# Designing a minibinder against a Toprim domain-containing protein

The target is a Toprim domain-containing protein from Bacillota.

Target sequence: MRGSDKRYAFSLPANGDNTELHLFESAIDLLSYCTLAQLQGKDWRQVHLLSLAGIHGPAADKDESAIPVALLSYLNCYPQIQRLALHLDNDEPGRLAAAMIQQQLGQTYSTVNAPPARKDVNDDLMVYRKQREAASR

Starting binder: EERRRLREEERRIVVEASRAAARNYVKARREGGAPSEESKREHRKLLAWLKEFLGDPSEILEEFLRQILRN

Here is the predicted structure of the unmutated complex.
Amino acid sequence: MRGSDKRYAFSLPANGDNTELHLFESAIDLLSYCTLAQLQGKDWRQVHLLSLAGIHGPAADKDESAIPVALLSYLNCYPQIQRLALHLDNDEPGRLAAAMIQQQLGQTYSTVNAPPARKDVNDDLMVYRKQREAASR
Amino acid sequence: EERRRLREEERRIVVEASRAAARNYVKARREGGAPSEESKREHRKLLAWLKEFLGDPSEILEEFLRQILRN
């Protein structure tokens, strides 16, 4: 039965059979991560990237223990994934969401909480861009 | 000139990643139904961010906008 679009979250599959998935609160954060990673010498094509469409918006969970539908759908499509890196916002809602994911999935997947230094990954990118300009002097 | 070179590098990365993501999204949408209002709102924010970051509209931005906001 098809009819719901909740499984079509913004994502970038990894090349080949790569086993690592990185999670973000928004597509902007996801693209910011790609930019940061490449500027720092990493290849964003080597990992799976998935946006959860914002913590404040999902109607998928009325109780606090439910995993976002987009995440479960993605993991089902890519069973080779073994490791999750969580880059949710560095605020209370983001920290609670990351903790819930680790609690619910941590027995099945290796999880790492890697929040941004600022409020979100996009802020980290903007700070990094300013640092690059300053260092070029 | 160095500042311009750094911004150009940053823009090239964003364009490449955005193009890949847009193609992936379009493929997934053709297999599913119409996007939700929340999904459309999120993507409008993304397109506004891309326009500000890149400085001018691109074919990718225009096509992405058309696909997301059609309904």
């Amino acid at each position: 039965m098809r009819g719901s679009d909740k499984r079509y979250a913004f994502s970038l599959p990894a090349n080949g059979d790569n086993t690592e998935l990185h999670l973000f609160e928004s597509a902007i954060d996801l693209l910011s991560y790609c930019t940061l990673a490449q500027l720092q010498g990493k290849d964003w094509r080597q990992v799976h990237l998935l946006s959860l469409a914002g913590i404040h918006g999902p109607a998928a969970d009325k109780d606090e223990s439910a995993i976002p539908v987009a995440l479960l759908s993605y993991l089902n499509c890519y069973p080779q994934i073994q490791r999750l890196a969580l880059h949710l916002d560095n605020d209370e809602p983001g920290r609670l969401a990351a903790a819930m994911i680790q609690q619910q999935l941590g027995q099945t997947y290796s999880t790492v909480n890697a929040p941004p230094a600022r409020k979100d990954v996009n802020d980290d990118l903007m700070v990094y861009r300013k640092q690059r300009e300053a260092a070029s002097r | 000139e160095e500042r311009r070179r750094l911004r150009e590098e940053e823009r090239r990365i964003v364009v490449e990643a955005s193009r890949a993501a847009a193609r992936n999204y379009v493929k997934a949408r053709r297999e599913g139904g119409a996007p939700s209002e929340e999904s459309k709102r999120e993507h409008r924010k993304l397109l506004a961010w891309l326009k500000e970051f890149l400085g001018d509209p691109s074919e990718i931005l225009e096509e992405f906008l058309r696909q997301i906001l059609r309904n």

All structures and changes in binding described here were computed, not measured.

## Trial 1: E2L/F53L

E2L/F53L gave a large predicted loss. The binder's Glu2, in helix 1, had touched target Ser136, while Phe53 in helix 2 had rested against target Leu125, Met126 and Arg129. Leucine may have covered that patch less well, but the variant had no reliable pose in which to check.

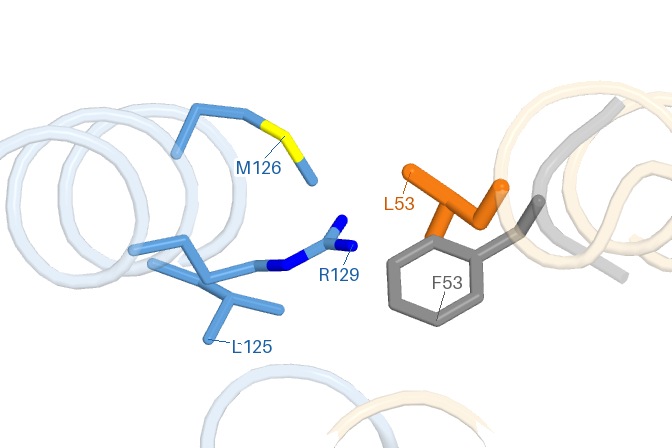
F53L near target Leu125, Met126 and Arg129, with the old side chain gray, the new one orange and target residues blue. Throughout, dashed lines are the polar contacts of just the one model drawn; a bond that most other predictions lack is treated as absent in the text.

## Trial 2: V14P/F53H

With V14P/F53H, the binder was predicted to bind far more weakly, and in a different pose. Val14 had touched target Thr35, whereas Pro14 made no stable contact and may have distorted helix 1. The more polar His53 left the phenylalanine's patch for target Ile28, with a backbone hydrogen bond to target Asn122.

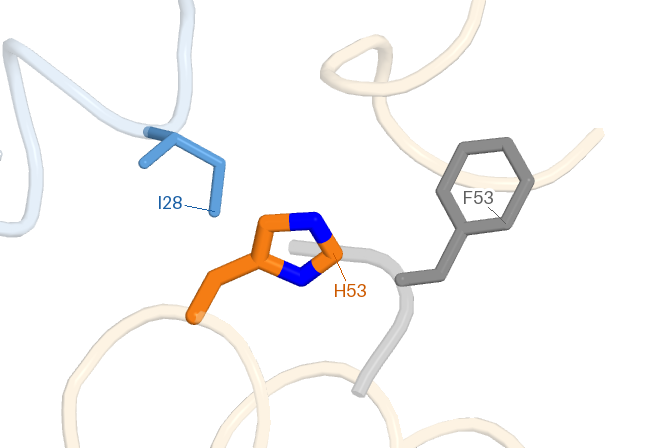
F53H beside target Ile28, with the old binder overlaid on the new pose.

## Trial 3: E42D/H43I

E42D/H43I, both in helix 2, brought a predicted gain and became the working design. Glu42 had touched only target Ala53. The shorter Asp42 also lay against target Ser26 and Ala27, hydrogen bonding to Ser51 and the Ala27 backbone. Ile43 grazed target Tyr8 and Phe10, where histidine had made no lasting contact. The new hydrogen bonds may have helped, though neither mutation was tested alone.

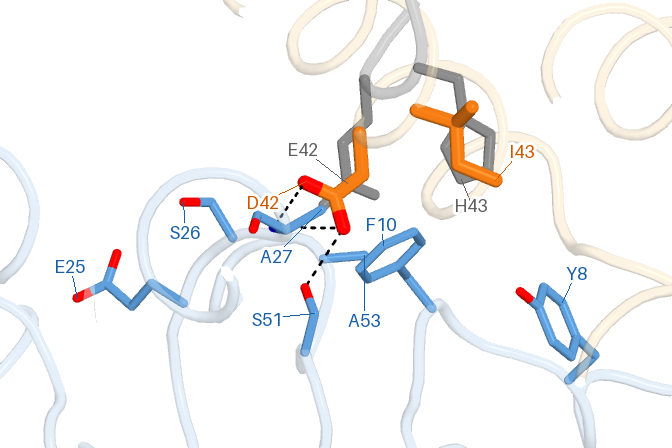
E42D/H43I with target Tyr8, Phe10, Ser26, Ala27, Ser51 and Ala53.

## Trial 4: I13M/L46Y

A large predicted loss followed I13M/L46Y, which left no dependable pose. Ile13 had sat against target Thr35, Gln38 and Leu39, and Leu46 against target Phe10, Ala27, Ile28 and Leu31. A bulky tyrosine may have crowded the latter site, or flexible methionine may have fitted the former poorly.

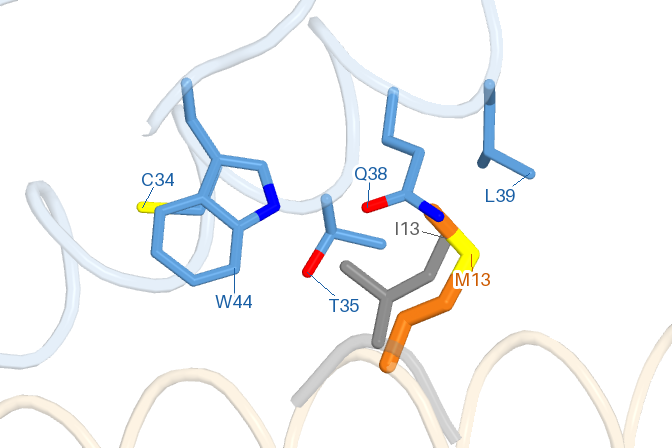
I13M overlaid on the earlier pose, near target Thr35, Gln38 and Leu39.

## Trial 5: A17V/E31D/L46R

The A17V/E31D/L46R variant was predicted to bind much more weakly. Its pose shifted, and Arg46 kept none of leucine's contacts, plausibly because a charge suits that nonpolar patch badly. Val17 retained alanine's contacts with target Cys34 and Trp44 and added Leu31. Binder position 31 had no stable contact with either side chain.

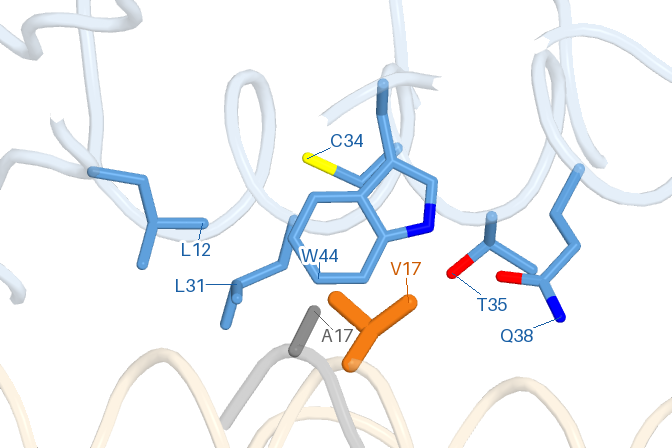
A17V among target Leu31, Cys34 and Trp44.

## Trial 6: R7M/P35V/L50M

R7M/P35V/L50M produced a large predicted loss. Arg7, despite lying near the like charge of target Arg129, had formed a salt bridge with target Glu133. Met7 lost touch with both, and the binder's Glu9 and Glu10 lost their bridges to target Arg132. Val35, in the loop, leaned more firmly on target Tyr8, while Met50 gave up a faint contact with target Leu31. The missing charge pairs are a plausible cause.

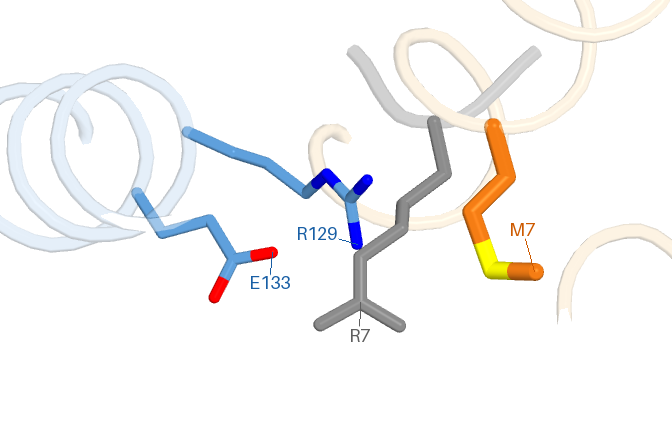
R7M with target Arg129 and Glu133.

## Trial 7: V14H/S39V/K45I

Predicted binding became far weaker with V14H/S39V/K45I, and the binder docked differently. His14 left target Thr35 for Tyr8, Ser73 and Tyr74. Val39 lacked the hydroxyl group for serine's hydrogen bond to the target Tyr8 backbone. Position 45 traded a faint contact with target Ile28 for one with Met126. Extra bulk at 14 or the missing bond could have disfavored the earlier pose.

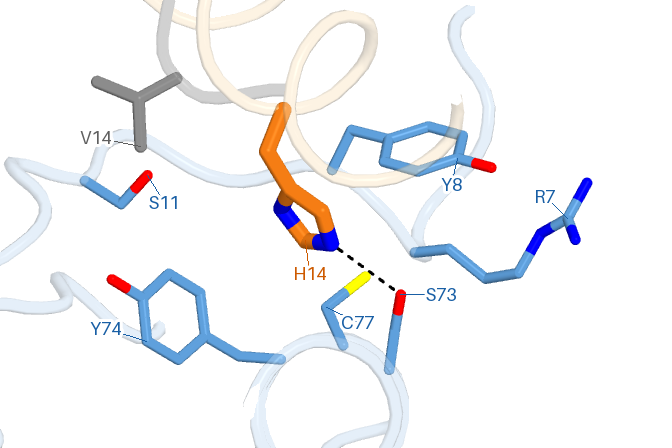
V14H near target Tyr8, Ser73 and Tyr74, with the old binder overlaid on the new pose.

## Trial 8: E2H/E9D

For E2H/E9D, the result was a large predicted loss with no trustworthy pose. Glu9 had touched target Leu39 and paired with target Arg132. Aspartate keeps the charge but has less reach and favors helices less. However, both variants that replaced Glu2 lacked a reliable pose, so that mutation may also have mattered.

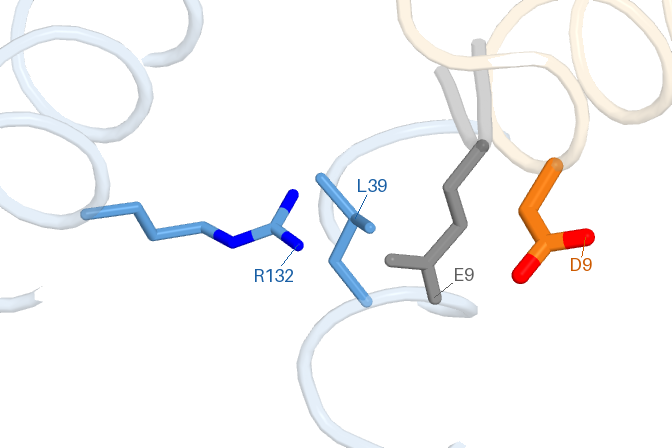
E9D overlaid on the earlier pose, beside target Leu39 and Arg132.

## Trial 9: E10V/L50M

E10V/L50M was predicted to bind more weakly. Glu10 had formed salt bridges with target Arg129 and Arg132, whereas Val10 kept only the contact with target Thr35. The binder's Arg7 also lost its bridge to target Glu133, and Met50 again made no stable contact. Removing an acid from between two arginines probably cost binding.

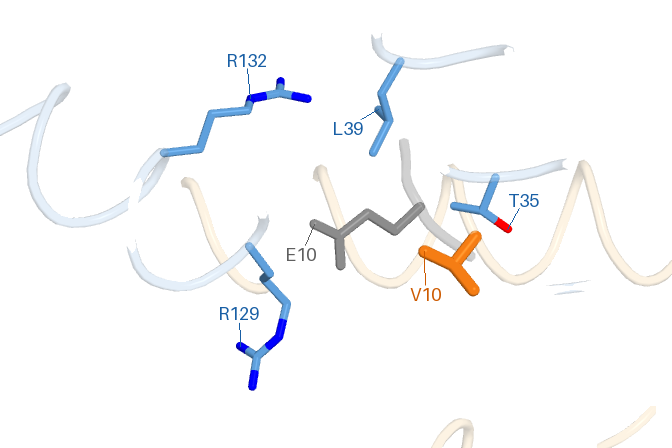
E10V with target Thr35, Leu39, Arg129 and Arg132.

## Trial 10: E16K/K45N/L46M

E16K/K45N/L46M left predicted binding about the same and was not kept. Lys16 still lay against target Trp44, but a salt bridge with target Arg45 became a pairing of like charges, suggesting that this bridge was dispensable. Asn45 brushed target Ile28, as lysine had. Met46 preserved leucine's nonpolar contacts with target Phe10, Ala27 and Leu31.

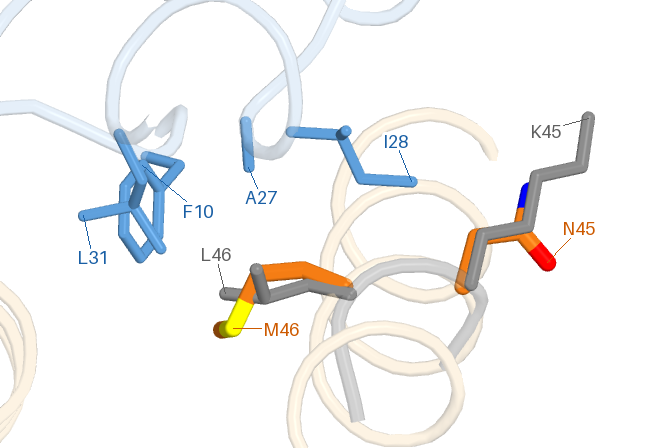
L46M/K45N beside target Phe10, Ala27, Ile28 and Leu31.

## Trial 11: D42E/K51E/L61I

D42E/K51E/L61I led to a predicted loss. Glu42 kept aspartate's hydrogen bonds to target Ala27 and Ser51 but no longer touched Ser26. Binder positions 51 and 61 had no stable target contacts before or after. The longer acid may have fitted less well, although the contacts changed too little to explain the result clearly.

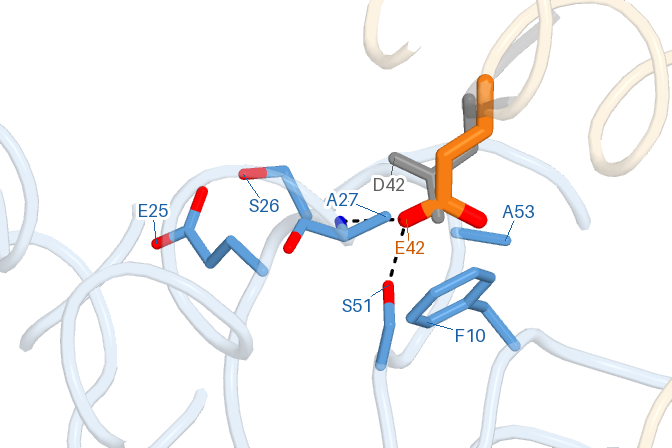
D42E with target Ser26, Ala27, Ser51 and Ala53.

## Trial 12: Y25L/G33F/L46A

The binder carrying Y25L/G33F/L46A was predicted to bind more tightly and became the working design. In the loop after helix 1, Gly33 had made no lasting contact, but Phe33 nestled against target Lys6, Arg7, Tyr8 and Cys77. The binder's Glu31 and Ala34 gained backbone hydrogen bonds to target Lys6 and Arg7, respectively.

Leu25 kept tyrosine's contact with target Tyr8. Ala46 touched only target Ala27, while the binder's Ile43 settled against target Phe10. A better anchored loop is an attractive explanation, but the three mutations were not separated.

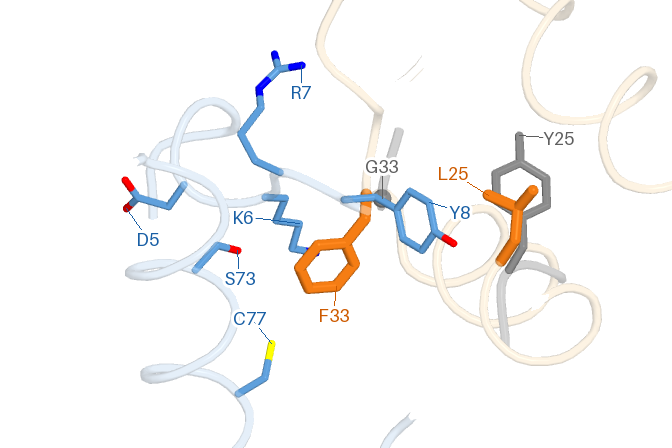
G33F/Y25L with target Lys6, Arg7, Tyr8 and Cys77.

## Trial 13: A17V/A34Y/L69E

No clear predicted change came from A17V/A34Y/L69E, so the working design stood. Val17 again added target Leu31, and its tolerance here suggests that the loss in trial 5 arose elsewhere. Tyr34 kept the backbone hydrogen bonds with target Lys6 and Tyr8, which need no particular side chain, but dropped the one to Arg7. Position 69, in helix 3, stayed off the interface.

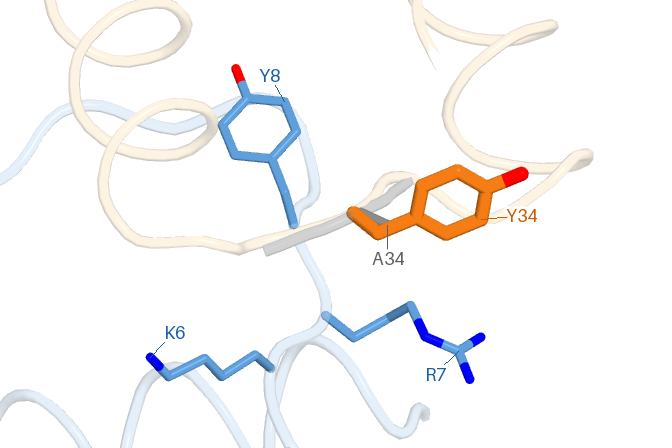
A34Y beside target Lys6, Arg7 and Tyr8.

## Trial 14: L6I/E10Q

L6I/E10Q resulted in a predicted loss. Gln10 hydrogen bonded to target Arg129 but could not replace glutamate's salt bridges, and the binder's Glu9 also lost its bridge to target Arg132. Ile6 stayed on target Arg132 while exchanging Glu133 for Arg129. Since glutamine is close to glutamate in size, charge seemed the likelier issue.

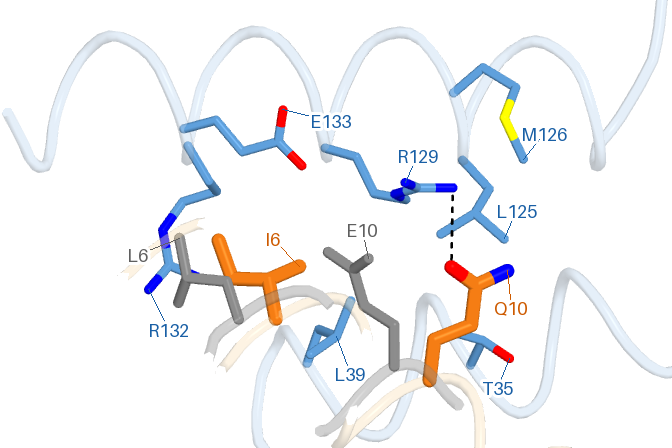
E10Q/L6I near target Leu39, Arg129, Arg132 and Glu133.

## Trial 15: E10L/E38Y/D42E

Weaker binding was predicted for E10L/E38Y/D42E. Leu10 kept the contacts with target Leu39 and Arg129 but lost the salt bridges, in line with the other neutral replacements there. Tyr38 lay against target Ala53 and Gly54, where glutamate had only skimmed Ala53. Glu42 reproduced aspartate's contacts, making position 10 the more evident suspect.

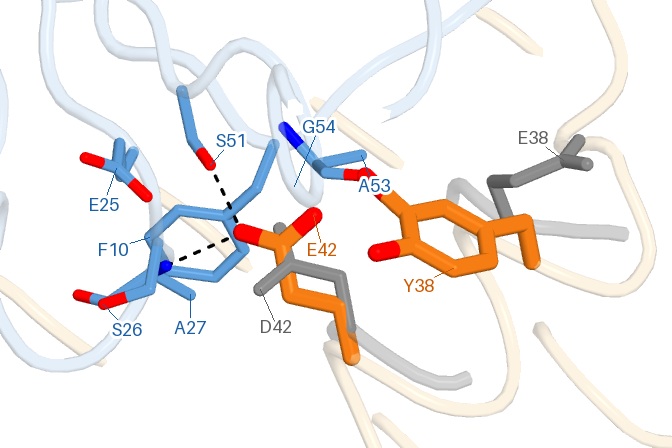
D42E/E38Y with target Ser26, Ala27, Ser51, Ala53 and Gly54.

## Trial 16: S18N/A20S/S39K

S18N/A20S/S39K caused a large predicted loss. Lys39 touched target Tyr8, Ala9 and Ala53 but lacked serine's hydrogen bond to the Tyr8 backbone, and the binder's Glu31 lost its bond to target Lys6. Asn18 gave up a slight contact with target Leu31, while Ser20 pressed against target Leu12. As in trial 7, replacing Ser39 may have loosened the hold on this target loop.

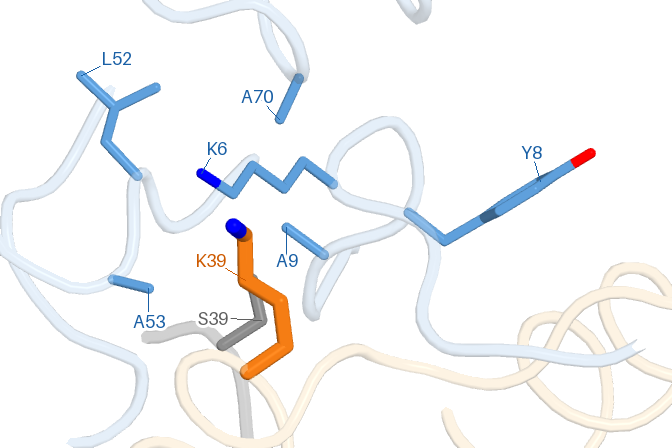
S39K near target Lys6, Tyr8, Ala9 and Ala53.

## Trial 17: N24L/E31Y/A46T

With N24L/E31Y/A46T, predicted binding fell sharply and no credible pose emerged. Asn24 had touched target Pro13 and hydrogen bonded to both the side chain and backbone of Ser11, which leucine's side chain cannot do. Glu31 had bonded to target Lys6 through its backbone, and Ala46 had touched target Ala27. Threonine's polarity or weaker helix preference may also have hurt.

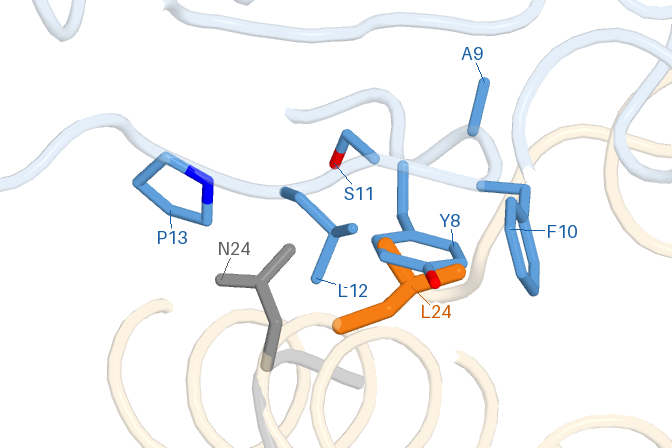
N24L overlaid on the earlier pose, near target Ser11, Leu12 and Pro13.

## The final design and what the target wants

The best design came from trial 12 and carried Y25L/G33F/E42D/H43I/L46A. It had a confidently modelled interface and was predicted to bind far more tightly than the starting binder.

Final binder: EERRRLREEERRIVVEASRAAARNLVKARREGFAPSEESKRDIRKALAWLKEFLGDPSEILEEFLRQILRN

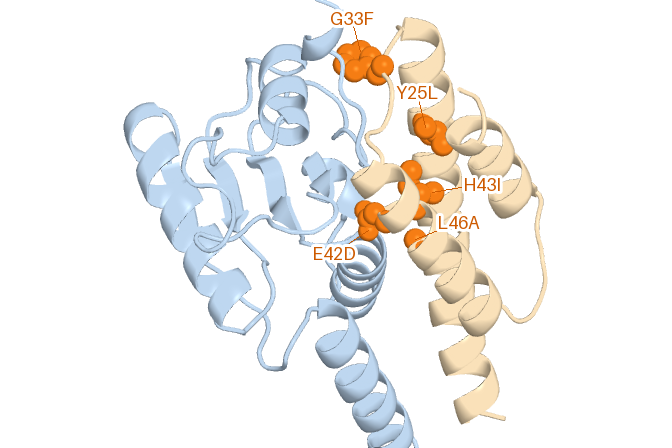
The final complex, with the target pale blue, the binder pale orange and side chains that differ from the start as orange spheres.

Because mutations came in groups, the preferences at single positions are inferences. Along helix 1, the predictions favor Glu10 facing target Arg129 and Arg132, supported by the salt bridges of Glu9 and Arg7. Binder Ile13, Val14 and a small residue at 17 cover the surface around target Cys34, Thr35, Leu39 and Trp44. The charge at binder position 16 appears less important.

Against the target's N-terminal loop, they favor hydrogen bonds from binder Asn24, Ser39 and the backbone around position 34, together with the aromatic ring of Phe33. In helix 2, they favor a short acid at 42 for target Ala27 and Ser51, nonpolar Ile43 for target Phe10, and Phe53 for target Met126 and Arg129. Trp49, never varied, covers target Ile28 and Leu31. Position 46 accommodated the nonpolar residues alanine, leucine and methionine.

The predictions argue against neutralizing binder Glu10, replacing Asn24, Ser39 or Phe53, putting proline or histidine at 14, and placing tyrosine, arginine or threonine at 46. Changes to Glu2 also call for caution, although its contacts give no clear reason.